Mutating a minibinder against a nuclear transport factor 2 family protein

The target, from an uncultured Aquimarina species, has this sequence (possibly one domain of the protein): MLTKETIENFISSVEKEPHDKVIEKFYADDASIQENQNKPRVGKENLIKNEQGMLSKASSVNSKCIRPFFQIENKVIIKWKFRFEWKDNTVTEIEELAYQEWEGNKIKREQFFYDPKQFIPKKRIE

The starting binder, 64 residues long, is: EEEYKTPAERAYAEALRELFELFDKIRKRLEEGEEYGAGELSEEELREFLRQVMEIIERLRRSQ

Backbone model:
């Protein structure tokens, strides 16, 4: 049921579109996102609001899938590299791994694994 | 370097490092294959890598 084409469309959307729009298109109404072992955030509306909050602080976001990705049945594993340029002239670059469980063509549950120290902003070098 | 405050936090950090190292290994294997015109993992290699990835993910969930 979950096709490689659907996963590729999702990846392209993450790389090219604002992430709150990606959540709208590809996540179930009751989807959850968990960051490491923190309490999951639940519900598409809450996911969108959280993403919009982060985007409001950024002057630019660059997103890149680091291939390969993996799929077994409805489970998908994707490695990402994100670069955030913040409005306070600092930068965050992170690599994280997304583990996803899909239900039909929508993401039902996602967990990110990453070293949180990557979120310590650094001064932008000019 | 930053200290790890509990054994569980240390175990999580270690499993996370192993996961990212495994992905680097997979990527290097694919890059080597492309150099020689064999850029895909065999079905057996894919299954083994996926098994290792899932084993580490289960450890990450248990370490907390």
């Amino acid at each position: 049921m979950l096709t490689k084409e659907t996963i590729e469309n999702f990846i392209s959307s993450v790389e090219k579109e604002p992430h709150d729009k990606v959540i709208e298109k590809f996540y179930a109404d009751d989807a959850s996102i968990q960051e490491n072992q923190n309490k999951p955030r639940v519900g598409k509306e809450n996911l969108i609001k959280n993403e919009q909050g982060m985007l409001s602080k950024a002057s630019s976001v660059n997103s890149k899938c680091i291939r390969p990705f993996f799929q077994i049945e409805n489970k998908v594993i994707i490695k990402w590299k994100f670069r955030f340029e913040w409005k306070d002239n600092t930068v965050t670059e992170i690599e994280e791994l997304a583990y996803q469980e899909w239900e039909g063509n929508k993401i039902k549950r996602e967990q990110f694994f990453y070293d949180p120290k990557q979120f310590i902003p650094k001064k932008r070098i000019e | 370097e930053e200290e790890y405050k509990t054994p569980a936090e240390r175990a999580y950090a270690e499993a996370l490092r192993e996961l990212f190292e495994l992905f680097d290994k997979i990527r290097k294997r694919l890059e080597e294959g492309e150099e020689y015109g064999a850029g895909e993992l065999s079905e057996e290699e894919l299954r083994e890598f996926l098994r290792q990835v899932m084993e580490i993910i289960e450890r990450l969930r248990r370490s907390q």

Two binder helices lie across the target's strands, which present hydrophobic and aromatic side chains (Phe70, Ile72, Ile77, Leu97, Tyr99, Phe113) alongside charged Lys79 and Glu95. Loops carrying Asn36, Gln37, Pro68, Tyr114 and Asp115 border this surface. All structures and effects here are computed, and none is confirmed by experiment. Each step mutates the baseline, the best design so far.

The first step combines Glu2Pro and Phe23Leu. Binder Glu2 grazes target Lys117, while Phe23, in the first helix, packs against Phe70, Ile77, Lys79 and Leu97. What is the effect on affinity?

Result: Predicted affinity falls sharply, and the variant has no reliable placement on the target. Leucine may be too small to span the ring's four partners, though the proline's share is unknown.

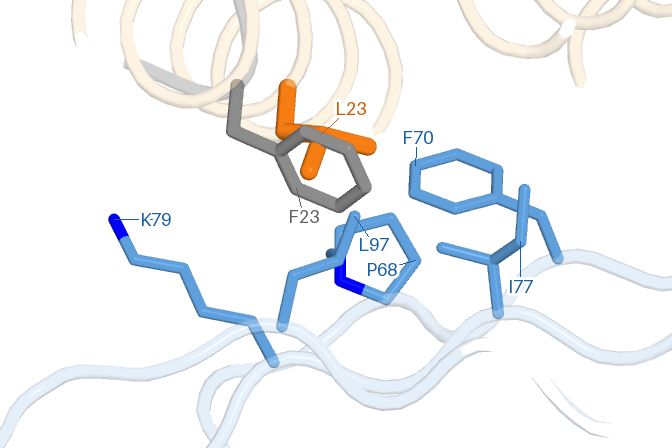
Phe23Leu near target Phe70, Ile77, Lys79 and Leu97, with the old side chain gray, the new one orange and target residues blue. Dashes in these pictures mark polar contacts in a single prediction; a bond that most other predictions lack is treated as absent in the text.

Leu16, also in the binder's first helix, rests on target Phe113, Tyr114 and Asp115. Does the Leu16Glu variant bind less well than the baseline?

Result: Yes, far less well in the prediction, with no dependable pose. A carboxylate here would probably be partly buried against aromatic rings and repelled by Asp115.

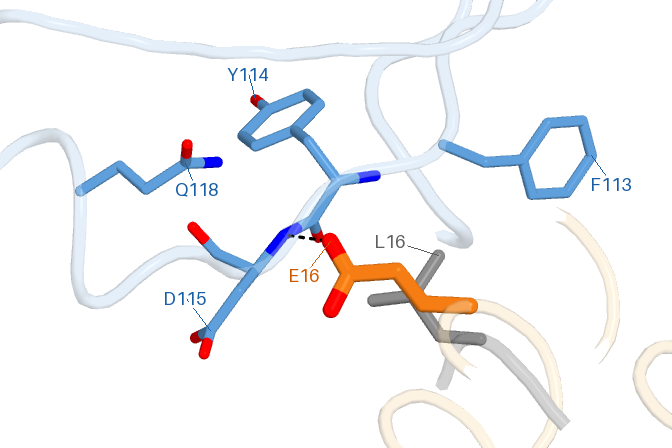
Leu16Glu beside target Phe113, Tyr114, Asp115 and Gln118.

Binder Glu1 only brushes target Lys117, and Leu46, in the second helix, packs against Phe70. Do Glu1Gln and Leu46His leave binding intact?

Result: No, predicted binding is badly impaired and the pose becomes uncertain. A polar histidine on hydrophobic Phe70 is the likelier cause, but neither mutation is tried alone.

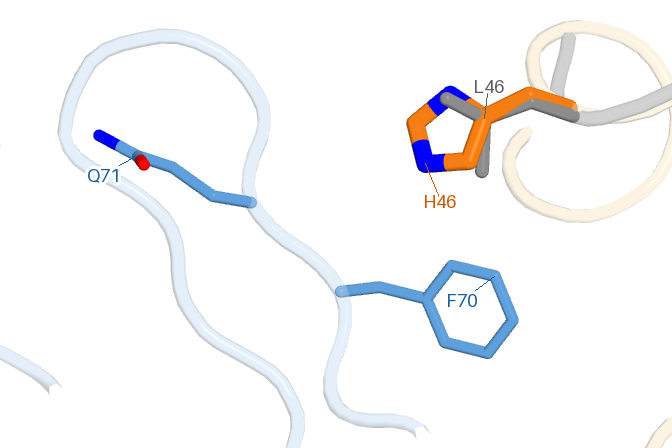
Leu46His, laid onto the baseline's pose, with target Phe70 and Gln71.

In the binder's second helix, Leu50 touches target Ile72, while Leu60 packs against Phe113 and hydrogen-bonds to Gln37 through its backbone. Following Leu50Gly and Leu60Tyr, how does the binder compare with the baseline?

Result: It is predicted to bind much worse, without a trustworthy placement. Glycine removes a packing side chain and tends to destabilize helices, and tyrosine may crowd Phe113; either could be responsible.

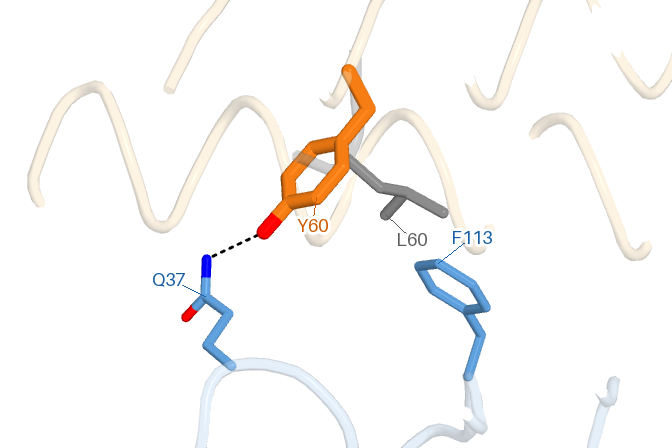
Leu60Tyr next to target Gln37 and Phe113.

Binder Phe20, in the first helix, lies against target Lys79, Glu95, Glu96, Leu97 and Tyr114. Is Phe20Asp likely to be harmful?

Result: Yes, the computed loss is large, and no clear pose emerges. Aspartate presumably leaves the ring's space unfilled while bringing negative charge toward two glutamates.

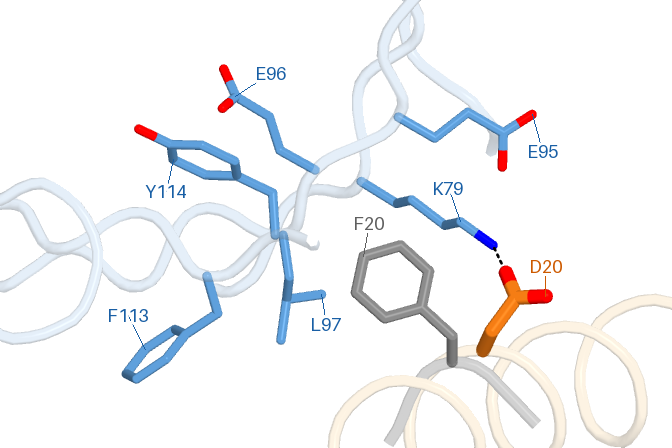
Phe20Asp among target Lys79, Glu95, Glu96, Leu97, Phe113 and Tyr114.

The next step pairs Phe23Met with Leu50Ile, changing the binder's ring over target Phe70, Ile77, Lys79 and Leu97 and its leucine on Ile72. What happens to affinity?

Result: It is predicted to drop steeply, and the binder's position is unresolved. Both replacements are hydrophobic, so shape seems to matter: methionine lacks a flat face, and isoleucine branches close to the helix backbone. Their effects cannot be separated.

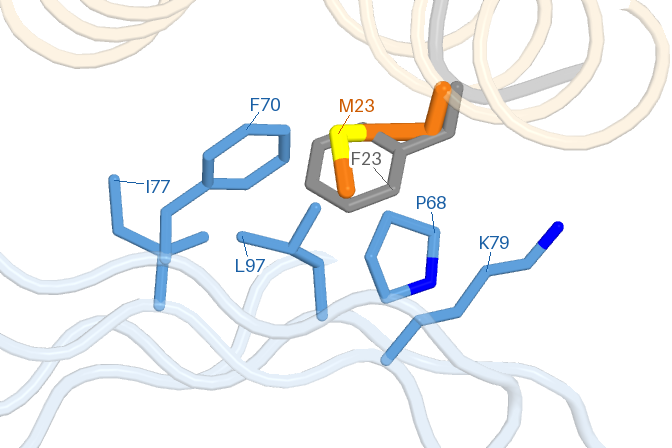
Phe23Met, overlaid on the baseline's pose, near target Pro68, Phe70, Ile77, Lys79 and Leu97.

Binder Leu19, in the first helix, contacts target Leu97, and the terminal Gln64 contacts Gln37. Does a variant with Leu19Glu and Gln64Ser bind less well?

Result: Yes, modelled binding is far weaker, with no credible pose. Placing a charge against Leu97 looks costlier than shortening the last residue, though both change together.

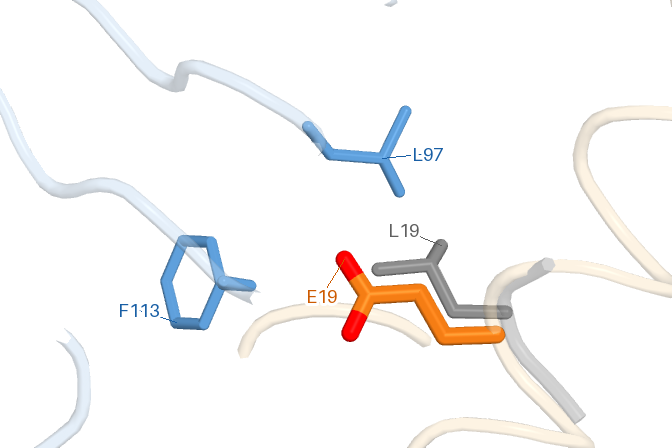
Leu19Glu facing target Leu97 and Phe113.

Leu60Lys alone replaces the binder leucine that meets target Phe113 and Gln37. Does it leave binding intact?

Result: No, predicted binding is plainly worse, and the placement is unreliable. Lysine retains the backbone that bonds to Gln37, so poorer packing and a charge beside Phe113 are the more plausible explanation.

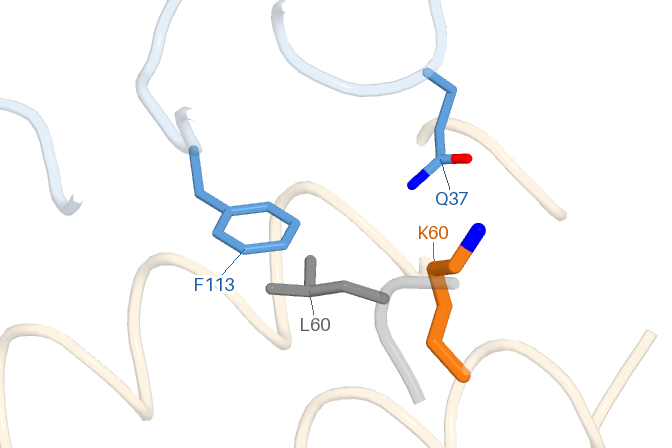
Leu60Lys, placed on the baseline's pose, with target Gln37 and Phe113.

Binder Leu19 and Phe20 both touch target Leu97, and Phe20 also reaches Lys79, Glu95, Glu96 and Tyr114. After Leu19Phe and Phe20Leu, how does binding compare?

Result: It is computed to be much worse, with no settled pose. The swap preserves composition, but neighboring helix positions point in different directions, so a ring at 19 probably cannot substitute for one at 20.

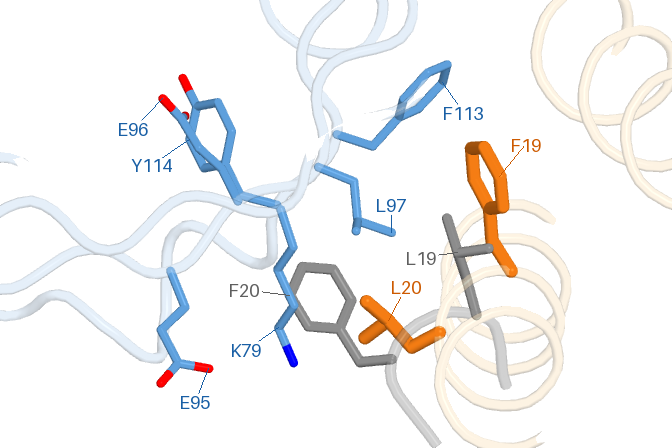
Leu19Phe and Phe20Leu against target Lys79, Glu95, Glu96, Leu97, Phe113 and Tyr114.

Binder Leu50 has a single target partner, Ile72. Is Leu50Phe likely to be harmful?

Result: No, it is predicted to be strongly beneficial, and it joins the baseline. The ring packs against target Phe70, Gln71, Ile72, Lys75 and Ile77, apparently filling space that leucine leaves empty and that glycine or isoleucine would not fill either. Elsewhere, binder Phe20 gains Phe113 and Phe49 gains Ile77, while Leu30 leaves Pro68 and Leu60 loses its backbone bond to Gln37.

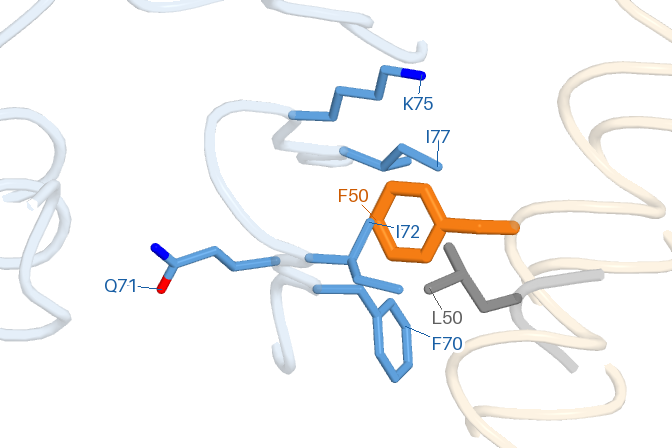
Leu50Phe amid target Phe70, Gln71, Ile72, Lys75 and Ile77.

Gly39, in the loop between the binder's helices, makes no steady target contact. How does Gly39Ser affect affinity?

Result: There is no discernible predicted effect, and the baseline stands. Serine also stays clear of the target, and the loop seems to tolerate it.

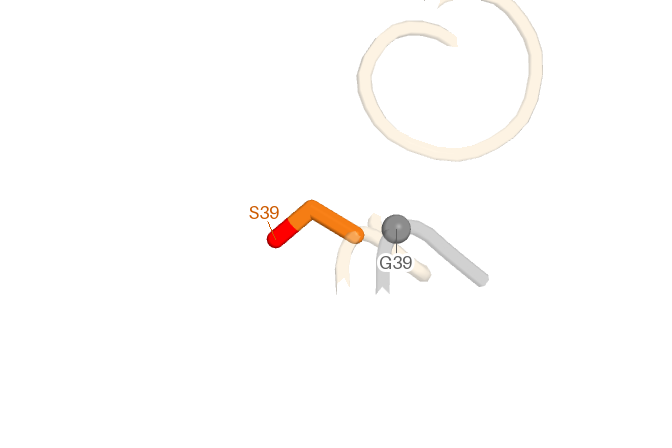
Gly39Ser, with no target residue close enough to draw.

Binder Leu19 now touches target Leu97 and Phe113, as does Phe20, which also meets Lys79, Glu95, Glu96 and Tyr114. Does a variant with Leu19Asn and Phe20Leu bind less well?

Result: Yes, by a wide predicted margin, and its pose is uncertain. Asparagine puts a polar amide on a hydrophobic patch, and leucine may cover too little of the ring's site. Both Phe20Leu variants also alter Leu19, so the cause stays ambiguous.

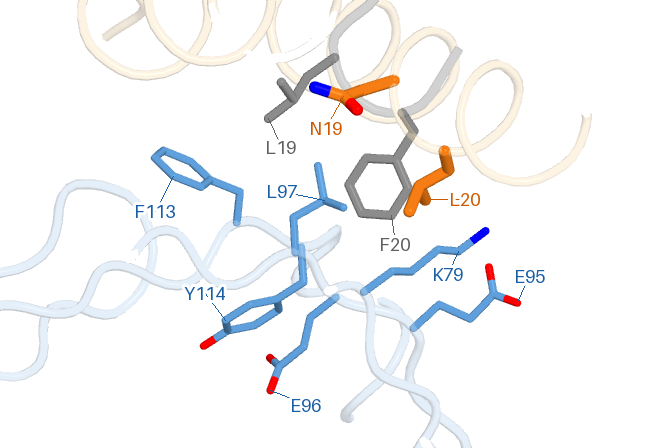
Leu19Asn and Phe20Leu near target Lys79, Glu95, Glu96, Leu97, Phe113 and Tyr114.

Binder Lys5, in the opening loop, sits near the like charge of target Lys117, and Phe49, in the second helix, packs against Phe70 and Ile77. Do Lys5Ala and Phe49Ile leave binding intact?

Result: No, the model shows a severe loss. Ala5 makes no lasting contact, and Ile49 keeps only Phe70. Binder Arg27 loses Ile66, and Leu30 shifts from Phe70 to Pro68. Removing a repulsion would be expected to help, which casts suspicion on the missing ring without proving it responsible.

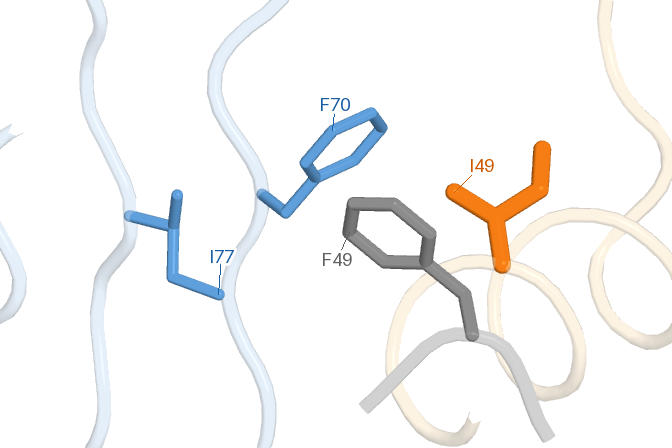
Phe49Ile beside target Phe70 and Ile77.

Binder Leu16 lies on target Phe113, Tyr114 and Asp115, and Met54, in the second helix, lies on Tyr99. Following Leu16Ala and Met54Asp, how does the binder compare with the baseline?

Result: It is predicted to bind better, and both mutations are carried forward. Ala16 touches only Tyr114, while Asp54 still packs against Tyr99 and adds a hydrogen bond to it. Binder Tyr4 gains Asp115, Glu9 gains Pro116, and Tyr12 moves its hydrogen bond from Asn36 to Asn38; the Leu19 contact with Leu97 and the Phe20 contact with Phe113 disappear. Alanine may let the helix settle closer without the charge that glutamate brings, but the gain could come from either mutation.

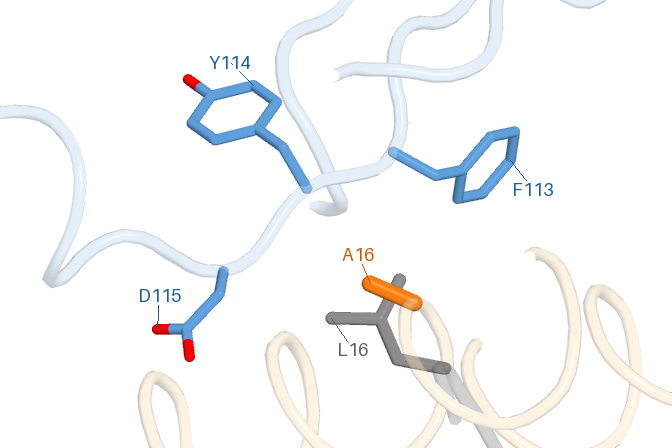
Leu16Ala with target Phe113, Tyr114 and Asp115.

Binder Phe20 now covers target Lys79, Glu95, Glu96 and Leu97, and Arg61, late in the second helix, leans on Gln37. Are Phe20Met and Arg61Ser likely to be harmful?

Result: No, the pair is predicted to be roughly neutral, and the baseline is unchanged. Met20 keeps the same four partners, while Ser61 only skims Gln37. A long, flexible, nonpolar chain can apparently replace this ring, perhaps reaching where leucine and aspartate cannot.

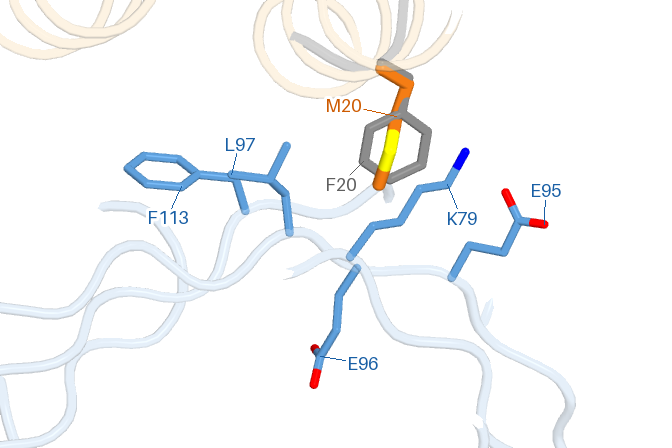
Phe20Met against target Lys79, Glu95, Glu96, Leu97 and Phe113.

Binder Ala16 contacts target Tyr114, and Arg47, in the second helix, contacts Ile72. What do Ala16Ser and Arg47His do to affinity?

Result: Predicted affinity is about the same, so neither is kept. Both contacts persist, and Ser16 adds a hydrogen bond to the backbone of Asp115. That bond may merely repay the cost of taking the hydroxyl out of water.

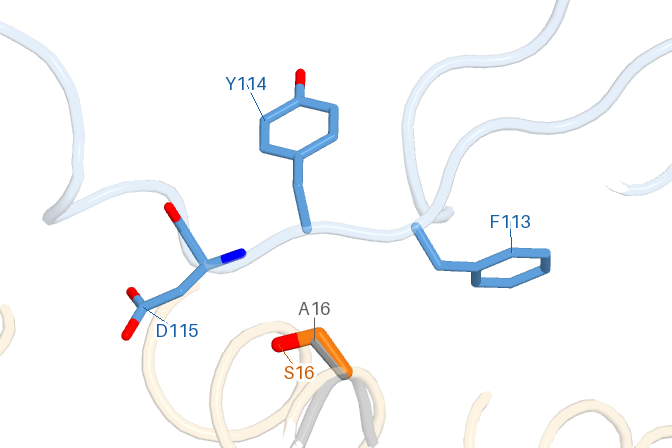
Ala16Ser next to target Phe113, Tyr114 and Asp115.

The best design overall carries Leu16Ala, Leu50Phe and Met54Asp, and is predicted to bind far better than the start, with a confidently modelled interface: EEEYKTPAERAYAEAARELFELFDKIRKRLEEGEEYGAGELSEEELREFFRQVDEIIERLRRSQ

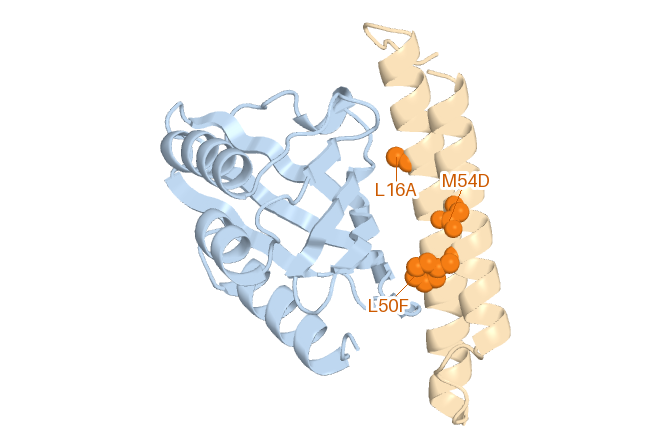
The final complex, with the target pale blue, the binder pale orange and side chains that differ from the start as orange spheres.

What does this target want from a binder? The predictions favor aromatic packing over target Phe70, Ile72 and Ile77. Binder Phe50 has the clearest support, while the case for Phe23, Phe49 and Leu46 rests on paired mutations. Position 20 suits a large nonpolar residue, phenylalanine or methionine, against Leu97 and its charged neighbors, and leucines at 19 and 60 suit Phe113. In the final design, position 16 accepts a small, uncharged side chain, and Asp54 provides a hydrogen bond to Tyr99, although its own benefit is not isolated. The predictions argue against acidic residues at 16 and 20, lysine at 60 and, less certainly, polar residues at 19 and 46 or the loss of the rings at 23 and 49.